The target is the response regulator protein TodT from Gimesia, or possibly one domain of it. The site spans strand residues, helix edges and loops, with a hydrophobic patch bordered by polar side chains.

Target sequence: MNMDNLFPDIFLIDDDDAIRNSTSALLNSQGISVIQFNSAEDFLSRTDNTIRGCVISDFHMKEGLNGIDLLKRMQMSDYQLPVIIISGSLTEPDKVEAIASGAYAILEKIDLPQCLLKLINAALNETG

The binder is a nanobody, numbered sequentially along its chain, and every mutation is made in it.

Starting sequence: EVQLVESGGGLVQAGGSLRLSCVASGIITSLDYLAWYRQPPGNERDWVATIWRDITDYADSVKGRFTVSRDNAKNTLYLQMNSLEPEDTATYYCWDKEHRIWGQGTLVTVSS

Here is the predicted structure of the unmutated complex.
Amino acid sequence: MNMDNLFPDIFLIDDDDAIRNSTSALLNSQGISVIQFNSAEDFLSRTDNTIRGCVISDFHMKEGLNGIDLLKRMQMSDYQLPVIIISGSLTEPDKVEAIASGAYAILEKIDLPQCLLKLINAALNETG
Amino acid sequence: EVQLVESGGGLVQAGGSLRLSCVASGIITSLDYLAWYRQPPGNERDWVATIWRDITDYADSVKGRFTVSRDNAKNTLYLQMNSLEPEDTATYYCWDKEHRIWGQGTLVTVSS
């Protein structure tokens, strides 16, 4: 049995309802299965280290944990899947810290239209 | 081999409700990621709703009106459709990610 079929391809975390919903709809239309969360806390409370696939998370979330906090929590809890961080503008220190905290990749929002699907496919092959 | 059979479709007036069922049969090890899609006449198949474990997700066009659920003891996926509109007219399909199979579909027609 292919264990990857037991999970969505993507766990999507973004506190912006409009962006999160449109991203999920686009991915589903391309045959990429998605489950979405409006906060890192919600994701962490409803999953555990047995999940497979890829996490896509916005970096800046208005309340609670940001993308680096998420990376650190996932690392401490021994999650075994790649995390892609998405941001509109990230400082070089934040980029360095995200990678040091285990981010698989950082994707700037300006690059989303050209790069997201290719990056997702690469990340999913790393887990499989 | 796993097989999915949808039922519960039919003709309903706008504002009405229907409940669709999708029963899985055969050699089933698990049914974790399940989804509903619909194909309006003459159009492509569109995603409607997903359930994974206790987490549900919906297309914007159905949010607040449709509810997906399941009964694991009966290997059955449900779609409760309320406040139906003529644009909801479509053949509704269930999809099982684990076994990569589709049902044969059930037609919902919403009259104005």

All structures and binding outcomes here are predictions, with no experiment behind them.

## Candidate 1: CDR3

Can arginine in place of Lys97, with threonine in place of Arg100, out-bind the starting design? No, it is predicted to fall far short. Lys97 forms a salt bridge with target Asp9, and Arg100 hydrogen-bonds to target Asn5. The mutant cannot be placed reliably, and neither mutation can be singled out.

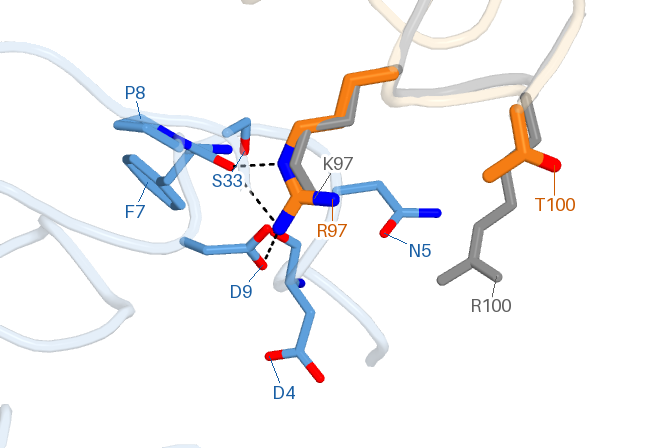
Arg97 and Thr100 near target Asn5 and Asp9, with old side chains gray, new ones orange and target residues blue. Each close-up shows one of several predicted models, with close polar atoms joined by dashes; the discussion ignores those that don't recur across predictions.

## Candidate 2: CDR3

Is histidine in place of Glu98 a help, a hindrance or neither? Neither, by prediction. Glu98 lies against target Met1 and Leu6, its backbone bonding to Asn5. Histidine rests against Asn5 and Leu6, so the negative charge seems dispensable.

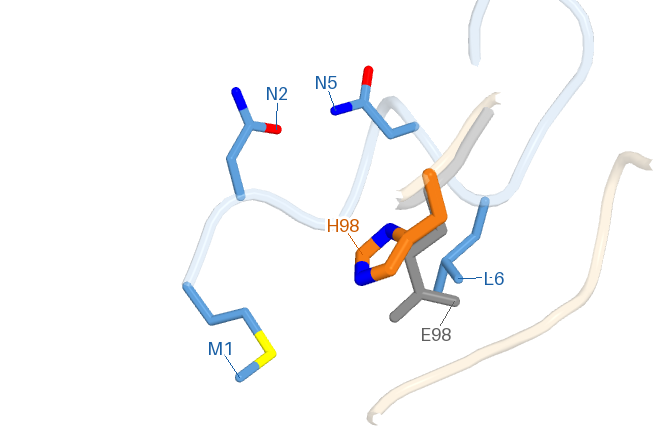
His98 near target Met1, Asn5 and Leu6.

## Candidate 3: CDR2

Is predicted binding worse or better with isoleucine in place of Thr50 and threonine in place of Asp57? Far worse. Binder Thr50 grazes target Val34 and Ile35, while Asp57 hydrogen-bonds to target Gln36. No dependable complex emerges, and either mutation could be responsible.

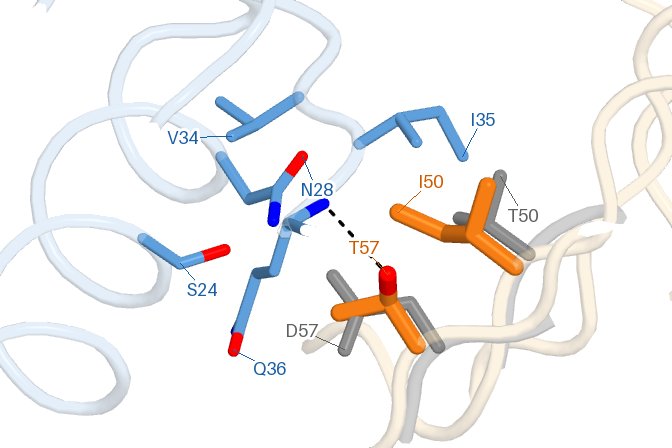
Ile50 and Thr57 near target Val34, Ile35 and Gln36.

## Candidate 4: CDR1 and CDR2

Can asparagine in place of Tyr33, with glycine in place of Thr50, beat the best design so far? No, it falls short in the prediction. Tyr33 covers target Pro8, Ser33 and Ile35 and bonds to Val34's backbone. Asparagine offers only a bond to target Phe7's backbone, and glycine makes no lasting contact. Lost ring packing may contribute.

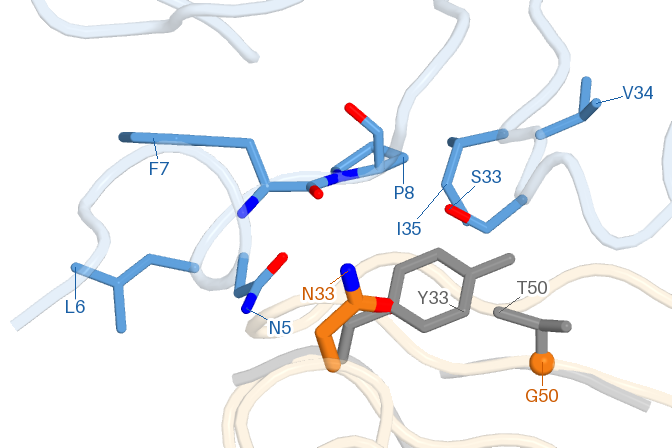
Asn33 and Gly50 near target Phe7, Pro8 and Ile35.

## Candidate 5: CDR2

What is the verdict on leucine in place of Arg53? A predicted hindrance. Arginine brushes the target's Phe7, Thr50 and Ile51, whereas leucine holds no contact. Reach or charge may matter, but such faint contacts explain little.

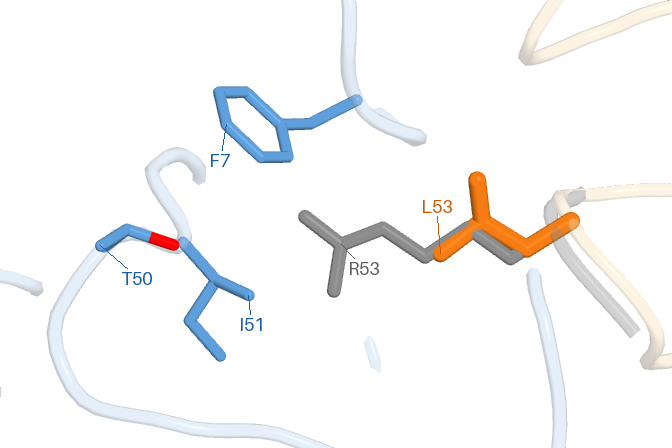
Leu53 near target Phe7, Thr50 and Ile51.

## Candidate 6: CDR2

Is modelled binding worse or better with methionine in place of Trp52? Worse. Both side chains meet target Phe7, Pro8, Phe11 and Ile35, but methionine loses Thr47 and the hydrogen bond to Leu6's backbone. Tryptophan's broad ring and NH donor probably both count.

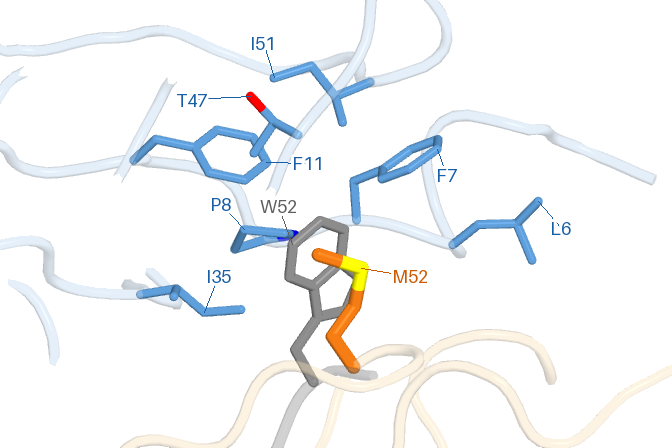
Met52 near target Leu6, Phe7, Phe11 and Ile35.

## Candidate 7: CDR1

Can phenylalanine in place of Asp32 out-bind the best design so far? No, the prediction is roughly a tie. Both lean on target Leu6, and the added hydrophobic bulk brings no evident benefit.

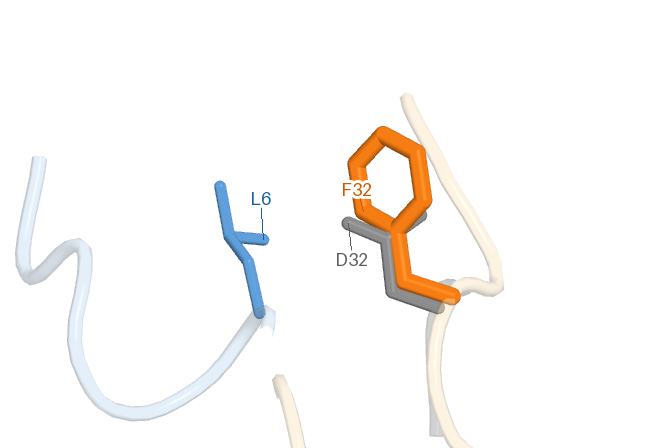
Phe32 near target Leu6.

## Candidate 8: CDR1

Does glutamate in place of Thr29 help, hinder or do neither? Neither, as computed. Threonine's contact with target Met1 disappears, suggesting that it contributes little.

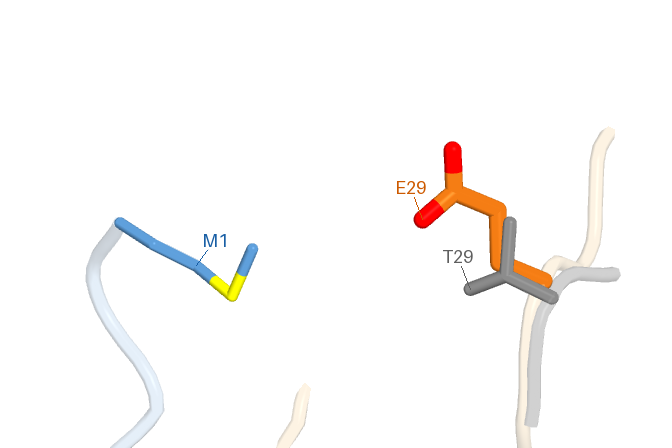
Glu29 near target Met1.

## Candidate 9: CDR3

Is binding expected to be worse or better with tyrosine in place of Lys97? Worse. Neutral tyrosine only skims target Asn5 and Ser33, and the lost salt bridge with Asp9 is a likely cause.

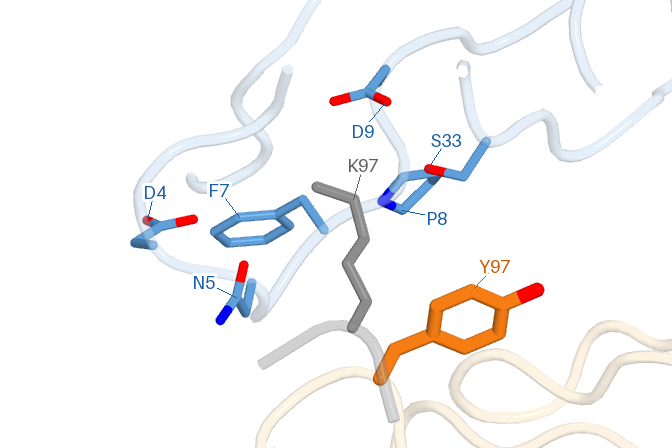
Tyr97 near target Asn5, Asp9 and Ser33.

## Candidate 10: CDR2

Can serine in place of Thr50 outdo the best design so far? Yes, by prediction, and it is carried forward. Both residues lightly touch target Val34 and Ile35, but binder Asp54 gains a backbone hydrogen bond to target Arg46. Removing a methyl group may let the loop settle.

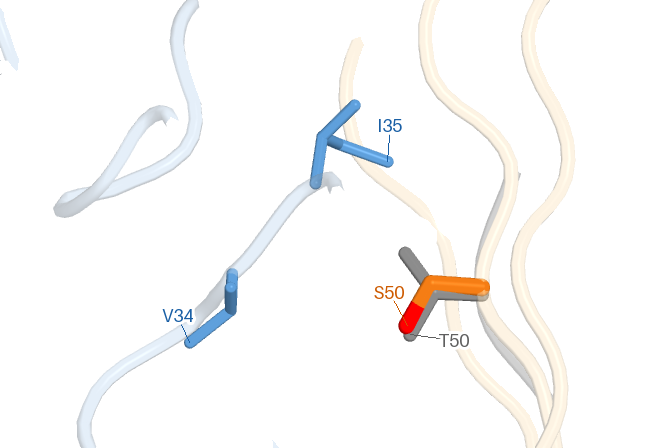
Ser50 near target Val34 and Ile35.

## Candidate 11: CDR2

Is isoleucine in place of Ser50 a help, a hindrance or neither? A large predicted hindrance. Serine just reaches target Val34 and Ile35, while isoleucine leaves no credible binding arrangement. Crowding is plausible, and could also account for candidate 3.

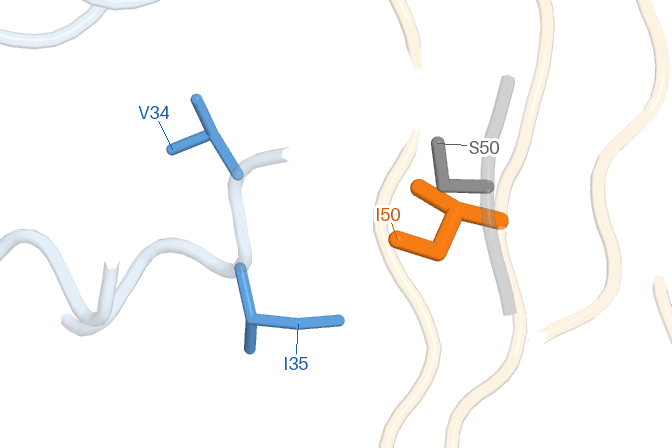
Ile50 near target Val34 and Ile35.

## Candidate 12: CDR1

Is computed binding worse or better with histidine in place of Tyr33? Far worse. Tyrosine spans target Pro8, Ser33 and Ile35, but the smaller, more polar ring yields no trustworthy complex. Aromaticity alone seems insufficient.

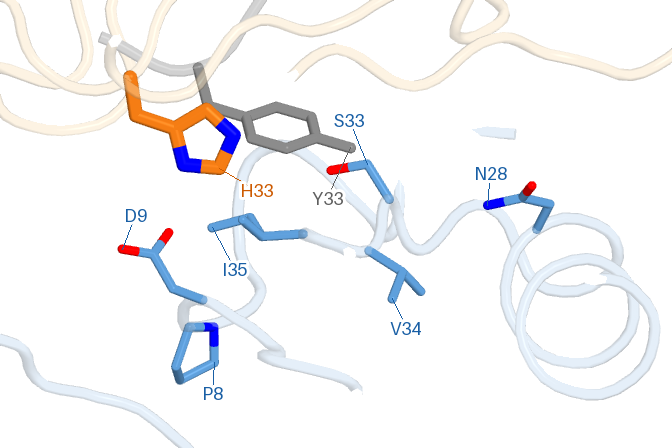
His33 near target Pro8, Ser33 and Ile35.

## Candidate 13: CDR2

Can valine in place of Ile55 beat the best design so far? No, it is predicted to fall short. Both contact target Ile35, Phe37 and Arg46, though valine, one carbon smaller, may fill the space less well.

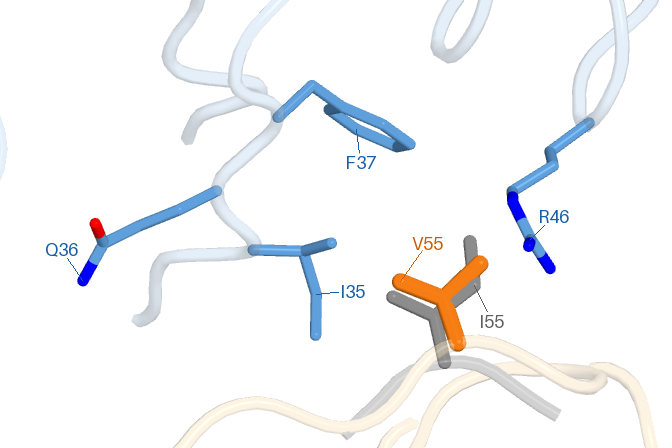
Val55 near target Ile35, Phe37 and Arg46.

## Candidate 14: CDR1 and CDR2

What is the verdict on leucine in place of Tyr33 with glycine in place of Ser50? A large hindrance in the model. Of tyrosine's target partners, leucine keeps only Pro8, and glycine gives up serine's light contacts. The two effects cannot be separated.

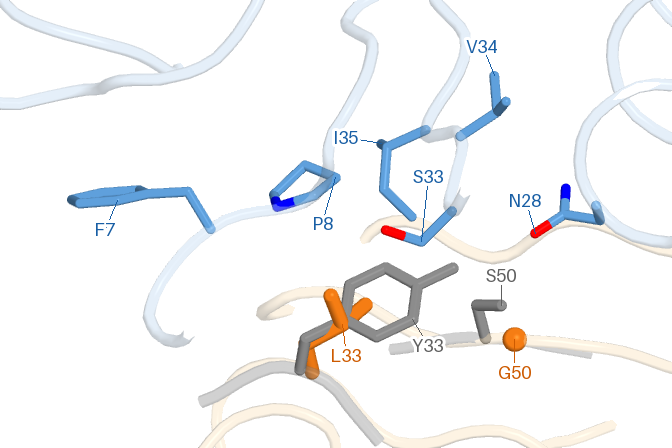
Leu33 and Gly50 near target Pro8, Val34 and Ile35.

## Candidate 15: CDR1 and CDR3

Is predicted binding worse or better with arginine in place of Leu31 and alanine in place of Glu98? Better, and both are kept. Arginine grazes target Leu6, where leucine had no stable contact. Alanine keeps a backbone bond to target Asn5 but leaves Leu6. These contacts neither explain the gain nor show which mutation provides it.

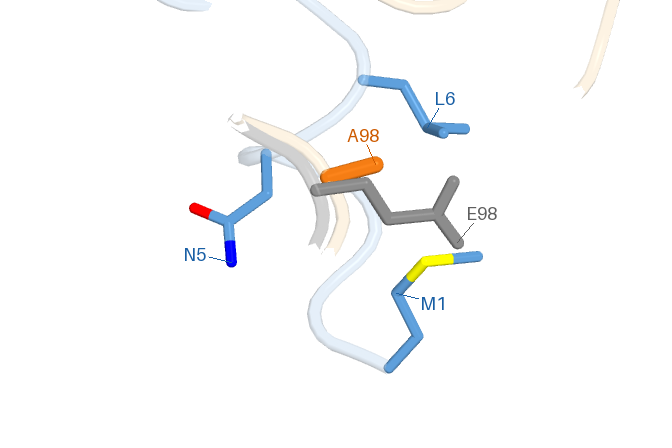
Ala98 near target Met1, Asn5 and Leu6.

## Candidate 16: CDR1

Can glycine in place of Asp32 out-bind the best design so far? Yes, it is predicted to, and it stays. Both residues only brush target Leu6, but binder Thr29 now rests against that leucine. Glycine's flexibility may let the loop adjust.

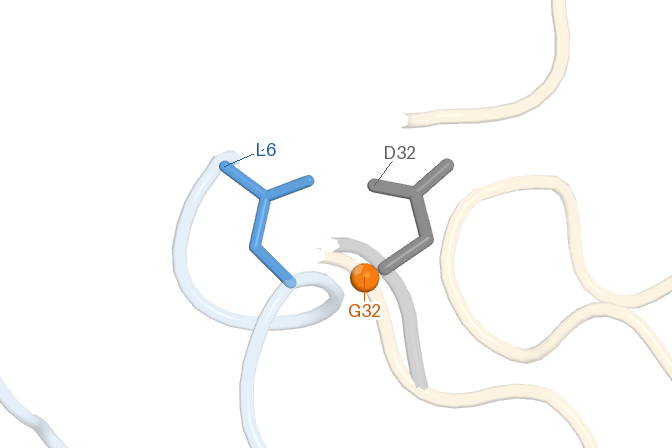
Gly32 near target Leu6.

## Candidate 17: CDR2

Does tryptophan in place of Ile55 help, hinder or do neither? It hinders, by prediction. It retains target Ile35, Phe37 and Arg46, but binder Trp52 loses target Thr47 and Ile51. With valine also worse, this space seems to suit isoleucine's size.

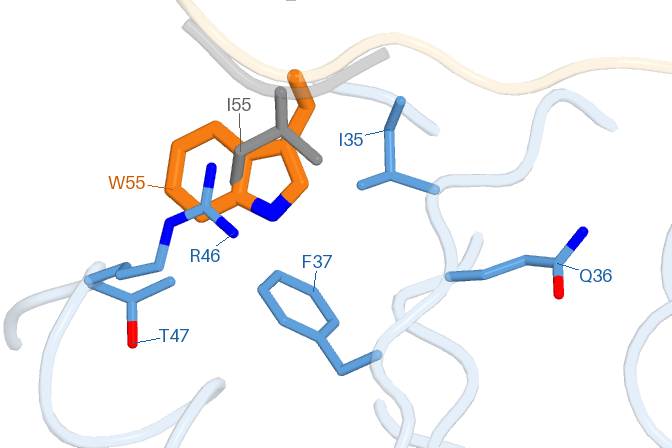
Trp55 near target Ile35, Phe37 and Arg46.

## Candidate 18: CDR2

Is modelled binding worse or better with leucine in place of Trp52 and histidine in place of Asp57? Far worse. Trp52 covers the target's hydrophobic patch and Asp57 bonds to target Gln36's backbone. The mutant has no convincing placement, and the blame cannot be divided.

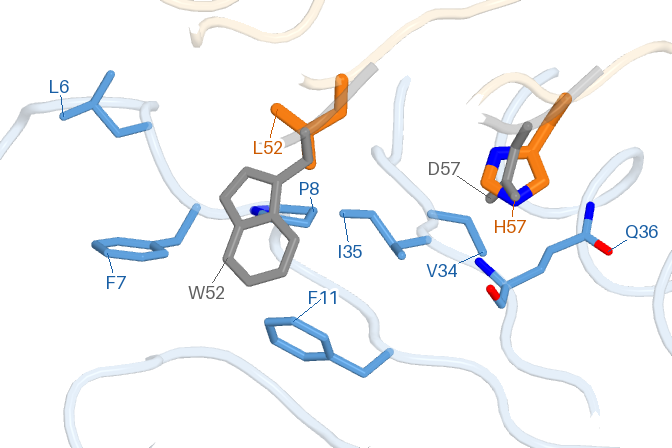
Leu52 and His57 near target Phe7, Ile35 and Gln36.

## What this target wants

The best design overall is candidate 16, carrying Arg31, Gly32, Ser50 and Ala98. It is predicted to bind far better than the start, with a confidently modelled interface.

Final sequence: EVQLVESGGGLVQAGGSLRLSCVASGIITSRGYLAWYRQPPGNERDWVASIWRDITDYADSVKGRFTVSRDNAKNTLYLQMNSLEPEDTATYYCWDKAHRIWGQGTLVTVSS

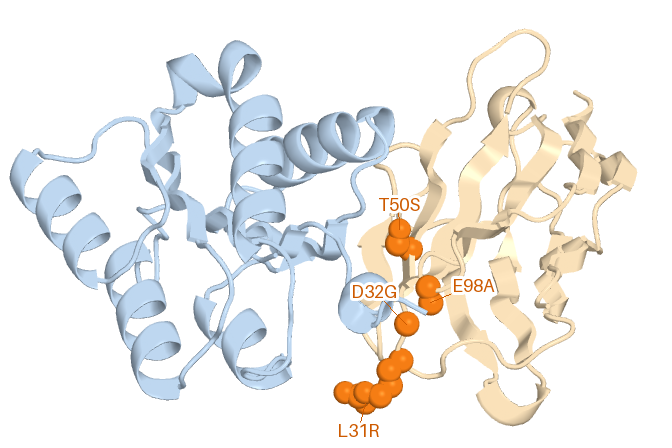
The whole final complex, with the target pale blue, the binder pale orange and side chains that differ from the start as orange spheres.

The predictions favor a hydrophobic core made of three binder residues. Trp52 covers target Phe7, Pro8, Phe11 and Ile35 while bonding to Leu6's backbone, Tyr33 spans target Pro8, Ser33 and Ile35, and Ile55 fits against target Ile35, Phe37 and Arg46.

Around that core, they favor lysine at binder position 97, opposite target Asp9. The final model also pairs binder Asp54 with target Arg46, Asp57 with Gln36 and Arg100 with Asn5, though no candidate tests these residues alone. Serine is preferred at binder position 50 and glycine at 32, while 29 and 98 tolerate the changes tried.

The predictions argue against bulk at binder position 50, smaller side chains at 33 or 52, resizing Ile55, and removing the positive residues at 53 or 97.